Client: My target is a nucleotidyltransferase domain-containing protein from the DPANN group: MQSKLIAFAMDFTSFLIQKLKDKSAVRNIILFGSTARGEAEKESDVDIFIDVVKESSKLEEEIKKILENYYVSAKYKNYWKALGMENELNLTIGKLSRWKELESSIVSNGLLLFGKFKPIIKDGRHEVFFVWENVKPNSQRVLFNKQLFGYKQGEKFYQGLMQKFGGEKLGKGCIVVPLEHARIFQDLFKKYRLNVKMKKGLFY

The starting binder is this nanobody: QVQLVESGGALVQPGGSLRLSCAASGFTVSLHRMRWYRQAPGKEREWVAGMSNAQAKTSYEDSVKGRFTISRDDARNTVYLQMNSLKPEDTAVYYCNVFALGDYWGQGTQVTVSS

This is the structural model for those sequences.
Amino acid sequence: MQSKLIAFAMDFTSFLIQKLKDKSAVRNIILFGSTARGEAEKESDVDIFIDVVKESSKLEEEIKKILENYYVSAKYKNYWKALGMENELNLTIGKLSRWKELESSIVSNGLLLFGKFKPIIKDGRHEVFFVWENVKPNSQRVLFNKQLFGYKQGEKFYQGLMQKFGGEKLGKGCIVVPLEHARIFQDLFKKYRLNVKMKKGLFY
Amino acid sequence: QVQLVESGGALVQPGGSLRLSCAASGFTVSLHRMRWYRQAPGKEREWVAGMSNAQAKTSYEDSVKGRFTISRDDARNTVYLQMNSLKPEDTAVYYCNVFALGDYWGQGTQVTVSS
């Protein structure tokens, strides 16, 4: 059932793009709802979001007319109607950014039928977040801090792991480091027997 | 933001008529399937009538077929339920419903059919 409903949505999408006067007015066409999740029932609507560059009553009326024309077209009558298609195309037209709750759902479960919908985190960095409490006793804390952050002696600066491997201090007992170098920092924490909280993240 | 506001519920005698309205905002009624439901005291909510989007096809629950008529006014973005030949068993809270980027319901309007 899901693949048939996806094909139906794709067929309408093809018809819509062919008939639109200005295709650049439409940014994305996205299948969502129960059909996109694989949860569609016999009478489920086929939910389509038409993401537009600029909202316009003229554009909405054009798309409404195209939908009406689709239902009387040879594409629909000679194939989908002949196969007994009872599901309806449910169209929502607007700017995706104004529909924040739907935007999250579409990112998770939506199927892109037309356009270049890309996640914002495509080129993100993988980093590891470390948090620990003060090292005890104070003599060990001084040694730990020198190895991690480096230290200055006279006019010379002696590099620590942070400088060597691209770490960033975010606060007291809190750093972020590249994922590929995380083990080097973990080895230092083990040397000093620290209880360290670790969280991996994708940063962008 | 999607909103549905029902109105027109009243006390009416058996055999009487009412017209319910559902004023919609945040979406275009002619691009979505619109539905009426009702819920009698102590019973589950039940579907009453529906109207398809661009094809404007109507459908009805068997017990109201021939007595109730769903319609819409696209210029006012409003859906109606014309209820004729009302019976005591039609007594319920009537709800307007749409799935438009989510499942939305109105607050309901009370219809009471009693002598």
């Amino acid at each position: 059932m899901q693949s048939k409903l996806i094909a139906f949505a794709m067929d309408f999408t093809s018809f819509l793009i062919q008939k639109l006067k200005d295709k650049s007015a439409v940014r994305n066409i996205i299948l969502f709802g129960s059909t996109a999740r694989g949860e569609a029932e016999k009478e489920s609507d086929v939910d389509i979001f038409i993401d537009v560059v600029k909202e316009s009553s003229k554009l909405e009326e054009e798309i409404k007319k195209i939908l009406e024309n689709y239902y009387v077209s040879a594409k629909y009558k000679n194939y989908w109607k002949a196969l007994g298609m009872e599901n309806e195309l449910n169209l929502t037209i607007g700017k995706l950014s104004r529909w924040k709750e739907l935007e999250s759902s579409i990112v998770s479960n939506g199927l892109l039928l037309f356009g270049k919908f890309k996640p914002i985190i495509k080129d993100g960095r993988h980093e590891v977040f470390f948090v620990w409490e003060n090292v005890k006793p104070n003599s060990q804390r001084v040694l730990f801090n020198k190895q991690l952050f480096g230290y200055k002696q006279g006019e010379k600066f002696y590099q620590g792991l942070m400088q060597k491997f691209g770490g960033e201090k975010l606060g007291k007992g809190c750093i972020v480091v590249p994922l590929e170098h995380a083990r080097i920092f973990q080895d230092l924490f083990k040397k000093y027997r620290l209880n360290v909280k670790m969280k991996k993240g994708l940063f962008y | 933001q999607v909103q549905l506001v029902e109105s027109g519920g009243a006390l009416v005698q058996p055999g009487g008529s009412l017209r319910l309205s559902c004023a919609a905002s945040g979406f275009t009624v002619s691009l979505h399937r619109m539905r009426w439901y009702r819920q009698a005291p102590g019973k589950e909510r039940e579907w009453v009538a529906g109207m398809s989007n661009a094809q404007a096809k109507t459908s009805y629950e068997d017990s109201v077929k021939g007595r109730f008529t769903i319609s819409r006014d696209d210029a006012r973005n409003t859906v109606y339920l014309q209820m004729n030949s009302l019976k005591p068993e039609d007594t319920a809270v009537y709800y307007c419903n749409v799935f438009a980027l989510g499942d939305y319901w109105g607050q309901g309007t009370q219809v009471t059919v009693s002598s």

Which part of the target are we discussing?

Consultant: The site spans target strands carrying D47 and L89 through I93, helices carrying E60, K64, L67, E68, Y71, Y76 and L102, and loops carrying F32, D45, E88 and W99. Numbering runs sequentially along each chain, with no antibody scheme. Every structure and binding outcome here is computed, and none is measured.

Client: The first round is L101P, in the binder's CDR3 loop. What happens?

Consultant: L101 has no contacts to describe, because the starting design cannot be placed reliably on the target. The mutation is predicted to boost binding, so this design becomes the incumbent, the best so far, on which the next mutation is made. P101 rests against target F32, T92, W99 and L102. Proline restricts the backbone, and may hold the loop in a shape that suits this largely nonpolar patch.

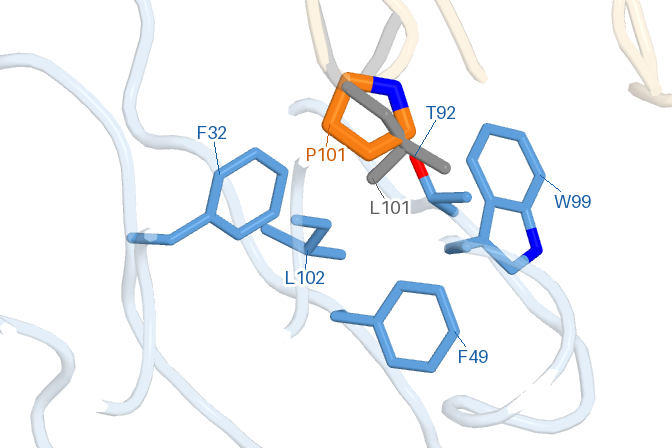
L101P near target F32, T92, W99 and L102, with the old side chain gray, the new one orange and target residues blue. Here and below, any dashes link polar atoms that lie close in one sampled model; some don't hold up in repeat predictions, and the text doesn't count them.

Client: What about A54V, in CDR2?

Consultant: A54 lies against target helix residues L67, E68 and Y71. Predicted affinity is higher with valine, which is kept. V54 meets the same residues, probably filling the space more fully with its extra methyl groups. Binder H32 also gains contact with target N90, and binder S52 with target E88.

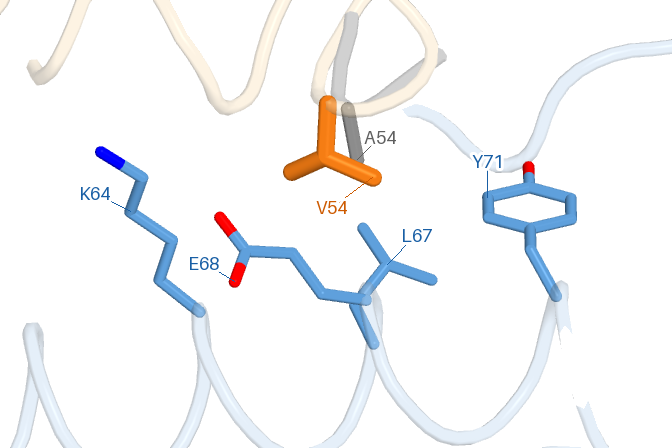
A54V beside target K64, L67, E68 and Y71.

Client: And L31W, in CDR1?

Consultant: L31 sits among target K64, L91 and I93, and its backbone hydrogen-bonds to that of L91. Tryptophan is predicted to diminish binding, so leucine stays. The variant has no dependable placement; the large indole may not fit where the two backbones come together.

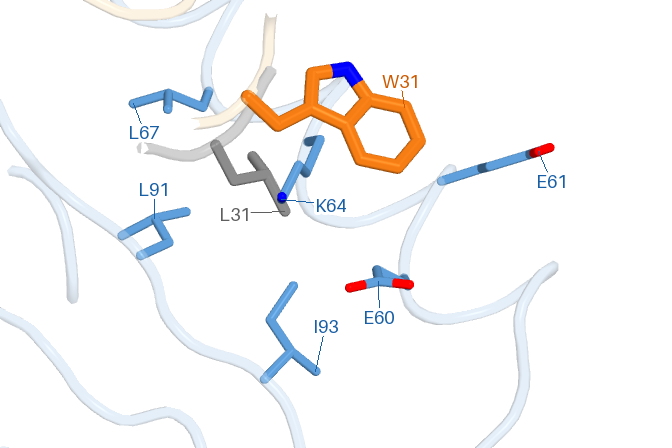
L31W among target K64, L67, L91 and I93.

Client: How does F99L fare in CDR3?

Consultant: F99 touches target F32 and D47 and makes a backbone hydrogen bond to target N90. The mutation is predicted to boost binding greatly, and it joins the incumbent. Yet L99 has no consistent contact with the target, and binder P101 loses touch with target F32 and L102. The contacts don't explain the gain, though a smaller residue might relieve crowding.

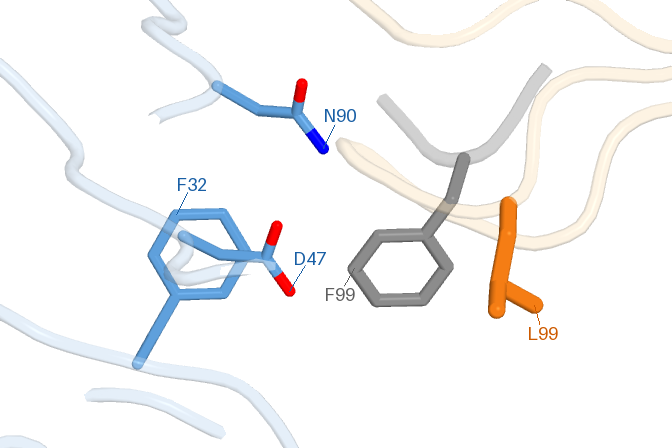
F99L with target F32, D47 and N90.

Client: What does L31M do?

Consultant: In the incumbent, L31 contacts target K64 and L91 and retains its backbone bond. Predicted affinity is lower with methionine, which is dropped. M31 preserves those interactions and reaches target I93, while binder S52 trades packing for a hydrogen bond with target E88. Nothing there clearly explains the loss; perhaps flexible methionine costs more to hold still.

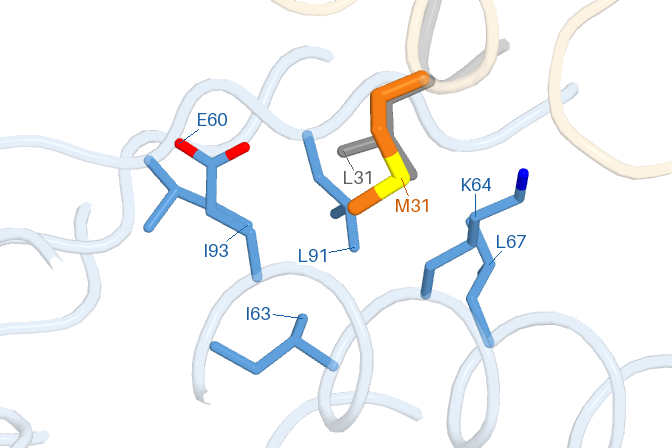
L31M amid target K64, L67, L91 and I93.

Client: Suppose we make V54R?

Consultant: V54 nestles against target K64, L67, E68 and Y71. Arginine is predicted to diminish binding sharply, so valine remains. R54 keeps only Y71, and binder Q55 loses its contacts with target Y71 and E88. Binder R33, S52 and N53 gain polar interactions with E88, but these apparently cannot replace a compact nonpolar group on the helix.

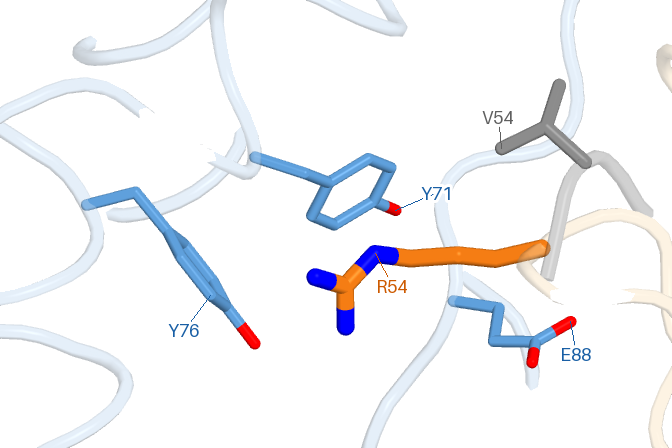
V54R near target Y71, Y76 and E88, with the old binder superimposed on the new pose.

Client: The next round pairs N53Y with Q55N in CDR2. How does that go?

Consultant: N53 hydrogen-bonds to the backbone of target L89, while Q55 leans on target Y71 and hydrogen-bonds to target E88. Predicted affinity is far lower, and neither mutation is kept. No trustworthy pose emerges. Tyrosine may crowd the strand and the shorter asparagine may fall short of E88, but their effects cannot be separated.

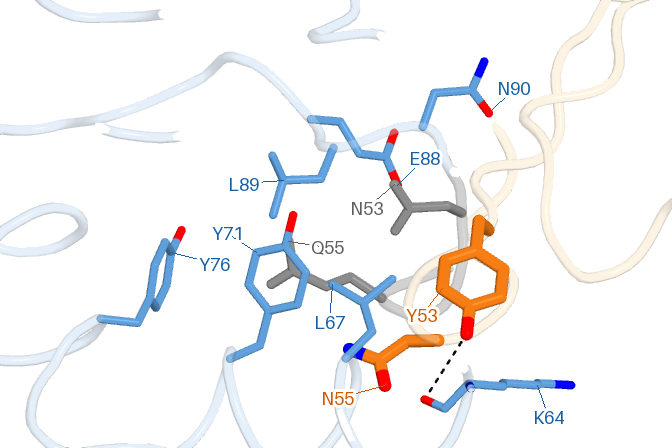
N53Y and Q55N with target Y71, E88, L89 and N90.

Client: What about R33D, in CDR1?

Consultant: R33 forms a salt bridge with target D45 and a backbone hydrogen bond to target N90. Reversing the charge is predicted to diminish binding severely, so arginine stays. This variant cannot be positioned with confidence. Aspartate probably turns attraction into repulsion near the target's acidic D45 and E88.

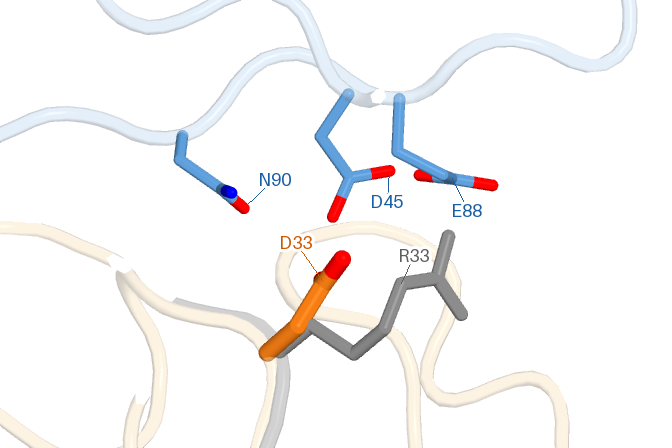
R33D near target D45, E88 and N90, with the variant superimposed on the earlier design's pose.

Client: And S30Y, in the same loop?

Consultant: S30 hydrogen-bonds to target K64. Predicted affinity is essentially unchanged, and the incumbent stands. Y30 lies along target K64 and E68 and hydrogen-bonds to E68. Nearby contacts shift too: binder L31 gains target I93, for instance, while binder V54 loses K64. The gains and losses may simply cancel.

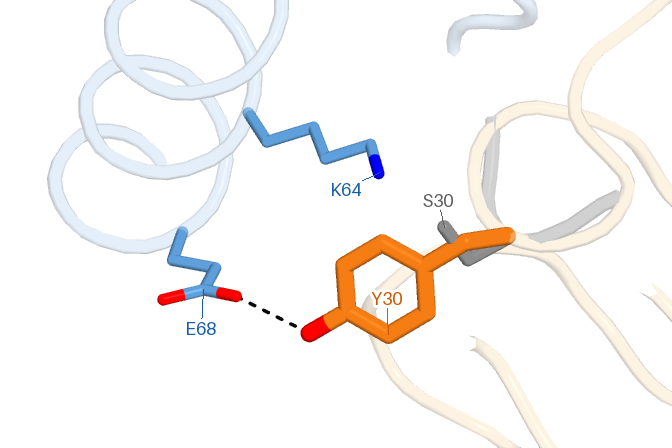
S30Y beside target K64 and E68.

Client: What happens with H32L in CDR1 and S52T in CDR2 together?

Consultant: H32 hydrogen-bonds to target T92 and the backbone of target L91, and S52 touches target E88. The pair is predicted to boost binding, and both are carried forward. L32 gives up those hydrogen bonds and lies against target N90, while T52 stays on E88. Binder L31 gains target I93, and binder N53 now packs against and hydrogen-bonds to target Y71. Both loops may seat better, but neither mutation can be credited alone.

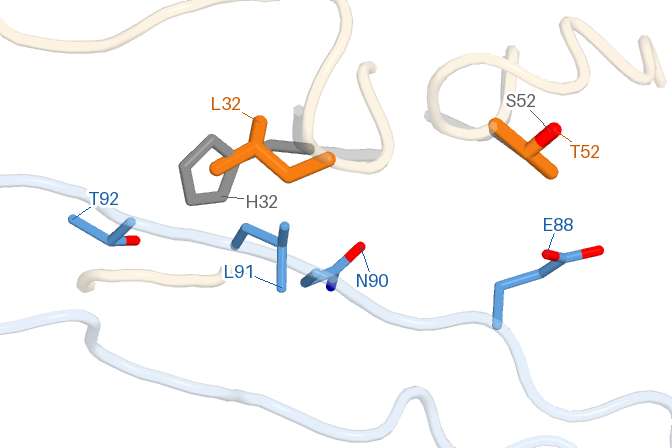
H32L and S52T with target E88, N90, L91 and T92.

Client: P101L would restore the starting residue. What then?

Consultant: P101 currently rests on target T92 and W99. With leucine back, predicted affinity is lower, so proline is retained. L101 touches the same residues, which suggests that proline's advantage lies in shaping the loop, consistent with the first round.

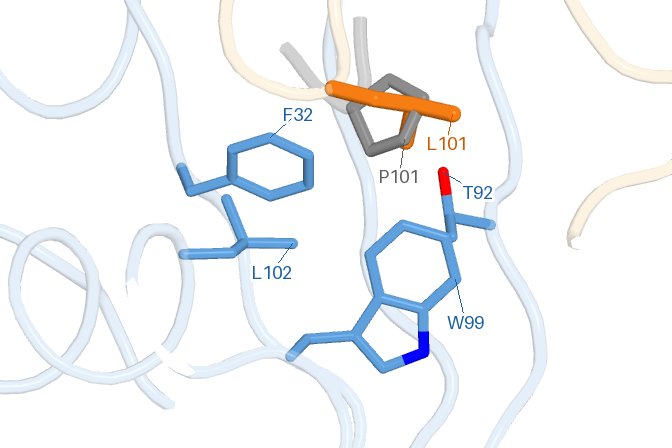
P101L near target F32, T92, W99 and L102.

Client: How about L31H combined with P101D?

Consultant: L31 contacts target K64, L91 and I93 and pairs with L91's backbone; P101 contacts target T92 and W99. Predicted affinity is much lower, and the incumbent is unchanged. There is no reliable pose to inspect. Both mutations put polar groups where nonpolar ones pack, which probably carries a cost in shedding water, though either could dominate.

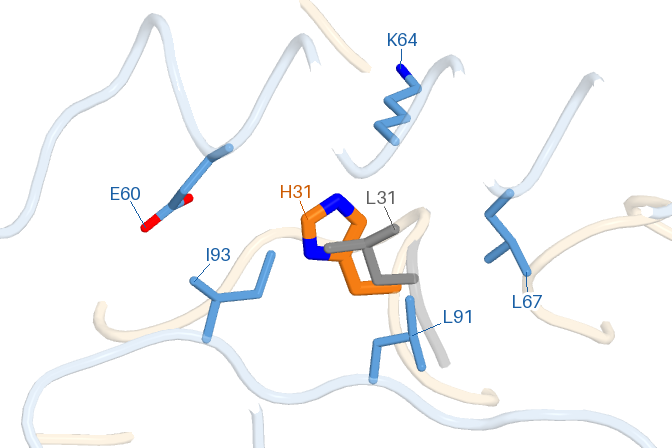
L31H near target K64, L91 and I93, with the variant overlaid on the earlier design's pose.

Client: What does A100V do in CDR3?

Consultant: A100 only grazes target F32, D47 and N90. Valine is predicted to diminish binding and is set aside. V100 does pack against F32 and D47, and binder P101 regains target L102, so the contacts don't account for the result. Covering the charged D47 with a nonpolar group may be costly.

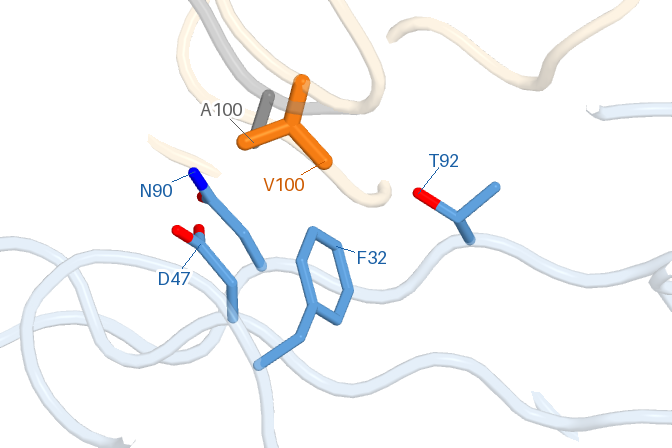
A100V with target F32, D47, N90 and T92.

Client: And V54T?

Consultant: V54 still sits against target K64, L67, E68 and Y71. Predicted affinity is lower with threonine, so valine holds its place. T54 loses Y71 while keeping the others, and binder N53 picks up target L67. Threonine has roughly valine's shape with a hydroxyl replacing a methyl. Taken with alanine and arginine, it suggests that this spot prefers a nonpolar side chain of about valine's size.

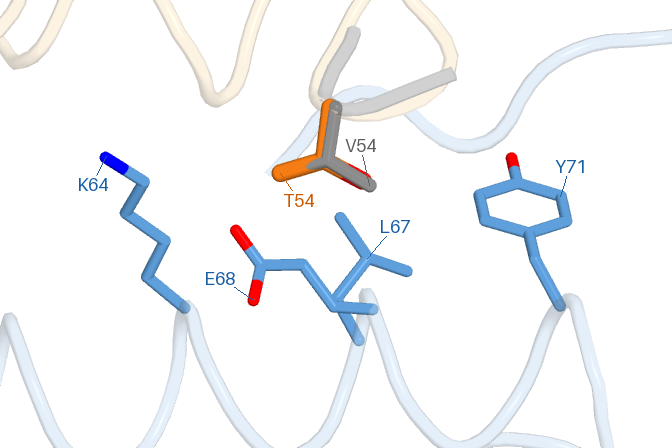
V54T beside target K64, L67, E68 and Y71.

Client: How does Q55Y turn out?

Consultant: Q55 lies against target Y71 and hydrogen-bonds to target E88. The mutation is predicted to diminish binding greatly and is discarded. Y55 still touches Y71 and hydrogen-bonds to its backbone, but the E88 bond is gone, and binder N53 loses its links to both Y71 and E88. The ring probably disrupts a polar network that glutamine supports.

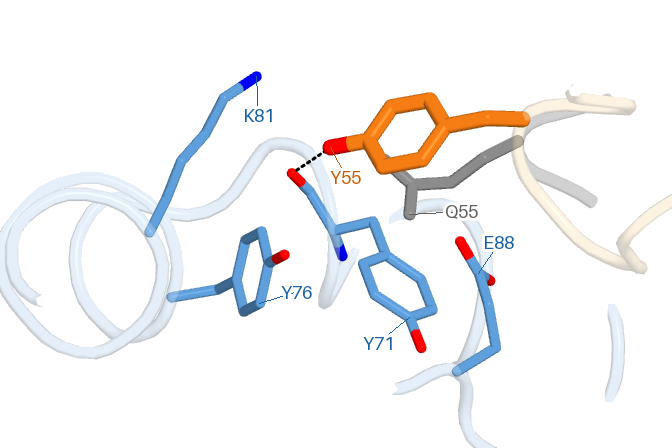
Q55Y among target Y71, Y76, K81 and E88.

Client: Back in CDR1, what about S30N?

Consultant: In this incumbent, S30 just brushes target K64. Asparagine gives lower predicted affinity, so serine stays. N30 makes fuller contact with K64, which leaves the decline unexplained.

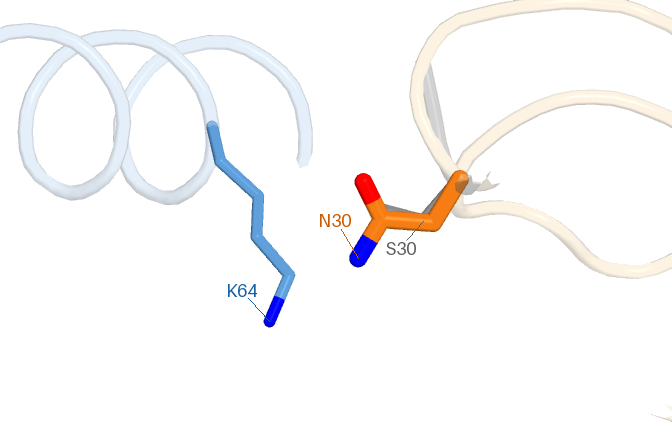
S30N next to target K64.

Client: And S30D?

Consultant: Again we start from serine's faint contact with target K64. Aspartate is predicted to diminish binding and is not adopted. D30 packs against K64 and forms a salt bridge with it, but exposed ion pairs often fail to repay the water they displace. Binder D74 also pairs with K64 in the incumbent, so another acid may add little.

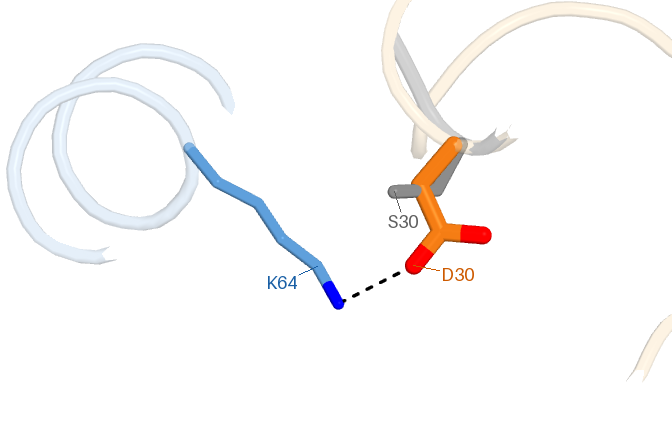
S30D next to target K64.

Client: What happens with Y104V, in CDR3?

Consultant: Y104 makes only glancing contact with target W99. Predicted affinity is lower with valine, and tyrosine is kept. V104 has no persistent target contact. So little is lost at the interface that tyrosine may matter more for supporting the binder's own loop.

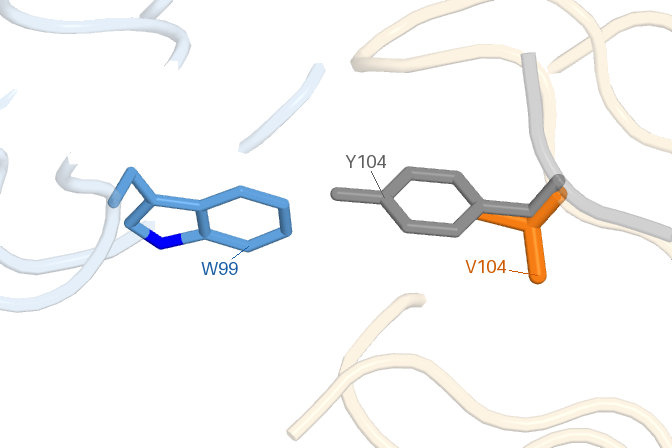
Y104V near target W99.

Client: Which design comes out best overall?

Consultant: The one carrying H32L, S52T, A54V, F99L and L101P. Its predicted affinity is far higher than the starting design's, and its interface is modelled with confidence. Its sequence is: QVQLVESGGALVQPGGSLRLSCAASGFTVSLLRMRWYRQAPGKEREWVAGMTNVQAKTSYEDSVKGRFTISRDDARNTVYLQMNSLKPEDTAVYYCNVLAPGDYWGQGTQVTVSS

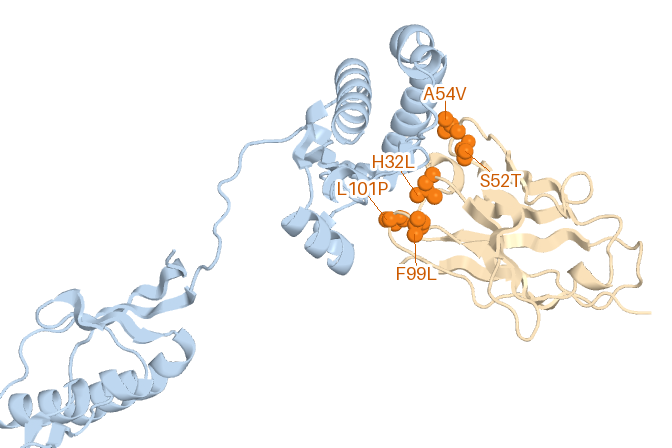
The whole final complex, with the target pale blue, the binder pale orange and side chains that differ from the start as orange spheres.

Client: So what does this target want from a binder?

Consultant: The predictions favor a CDR1 that lies along the target's strand. Binder L31 pairs with the backbone of target L91 and packs against K64 and I93, binder L32 meets target N90, and binder R33 offers a positive charge to target D45.

In CDR2, they favor compact, nonpolar V54 on the target's helix, flanked by the amides of N53 and Q55, which engage target Y71 and E88. Binder T52 and K57 add packing and a salt bridge at E88. In CDR3, they favor proline at 101 against target T92 and W99, leucine over phenylalanine at 99, alanine at 100 and tyrosine at 104. Binder V2, T28 and D74 contact target W99, E60 and K64 respectively, though no round tests them.

The predictions argue against replacing leucine at binder position 31 with tryptophan or methionine, placing an acid at 33, making 54 polar or charged, or putting tyrosine at 55. They also discourage adding contacts for their own sake: larger residues at 30 and 100 touch more of the target without raising predicted affinity.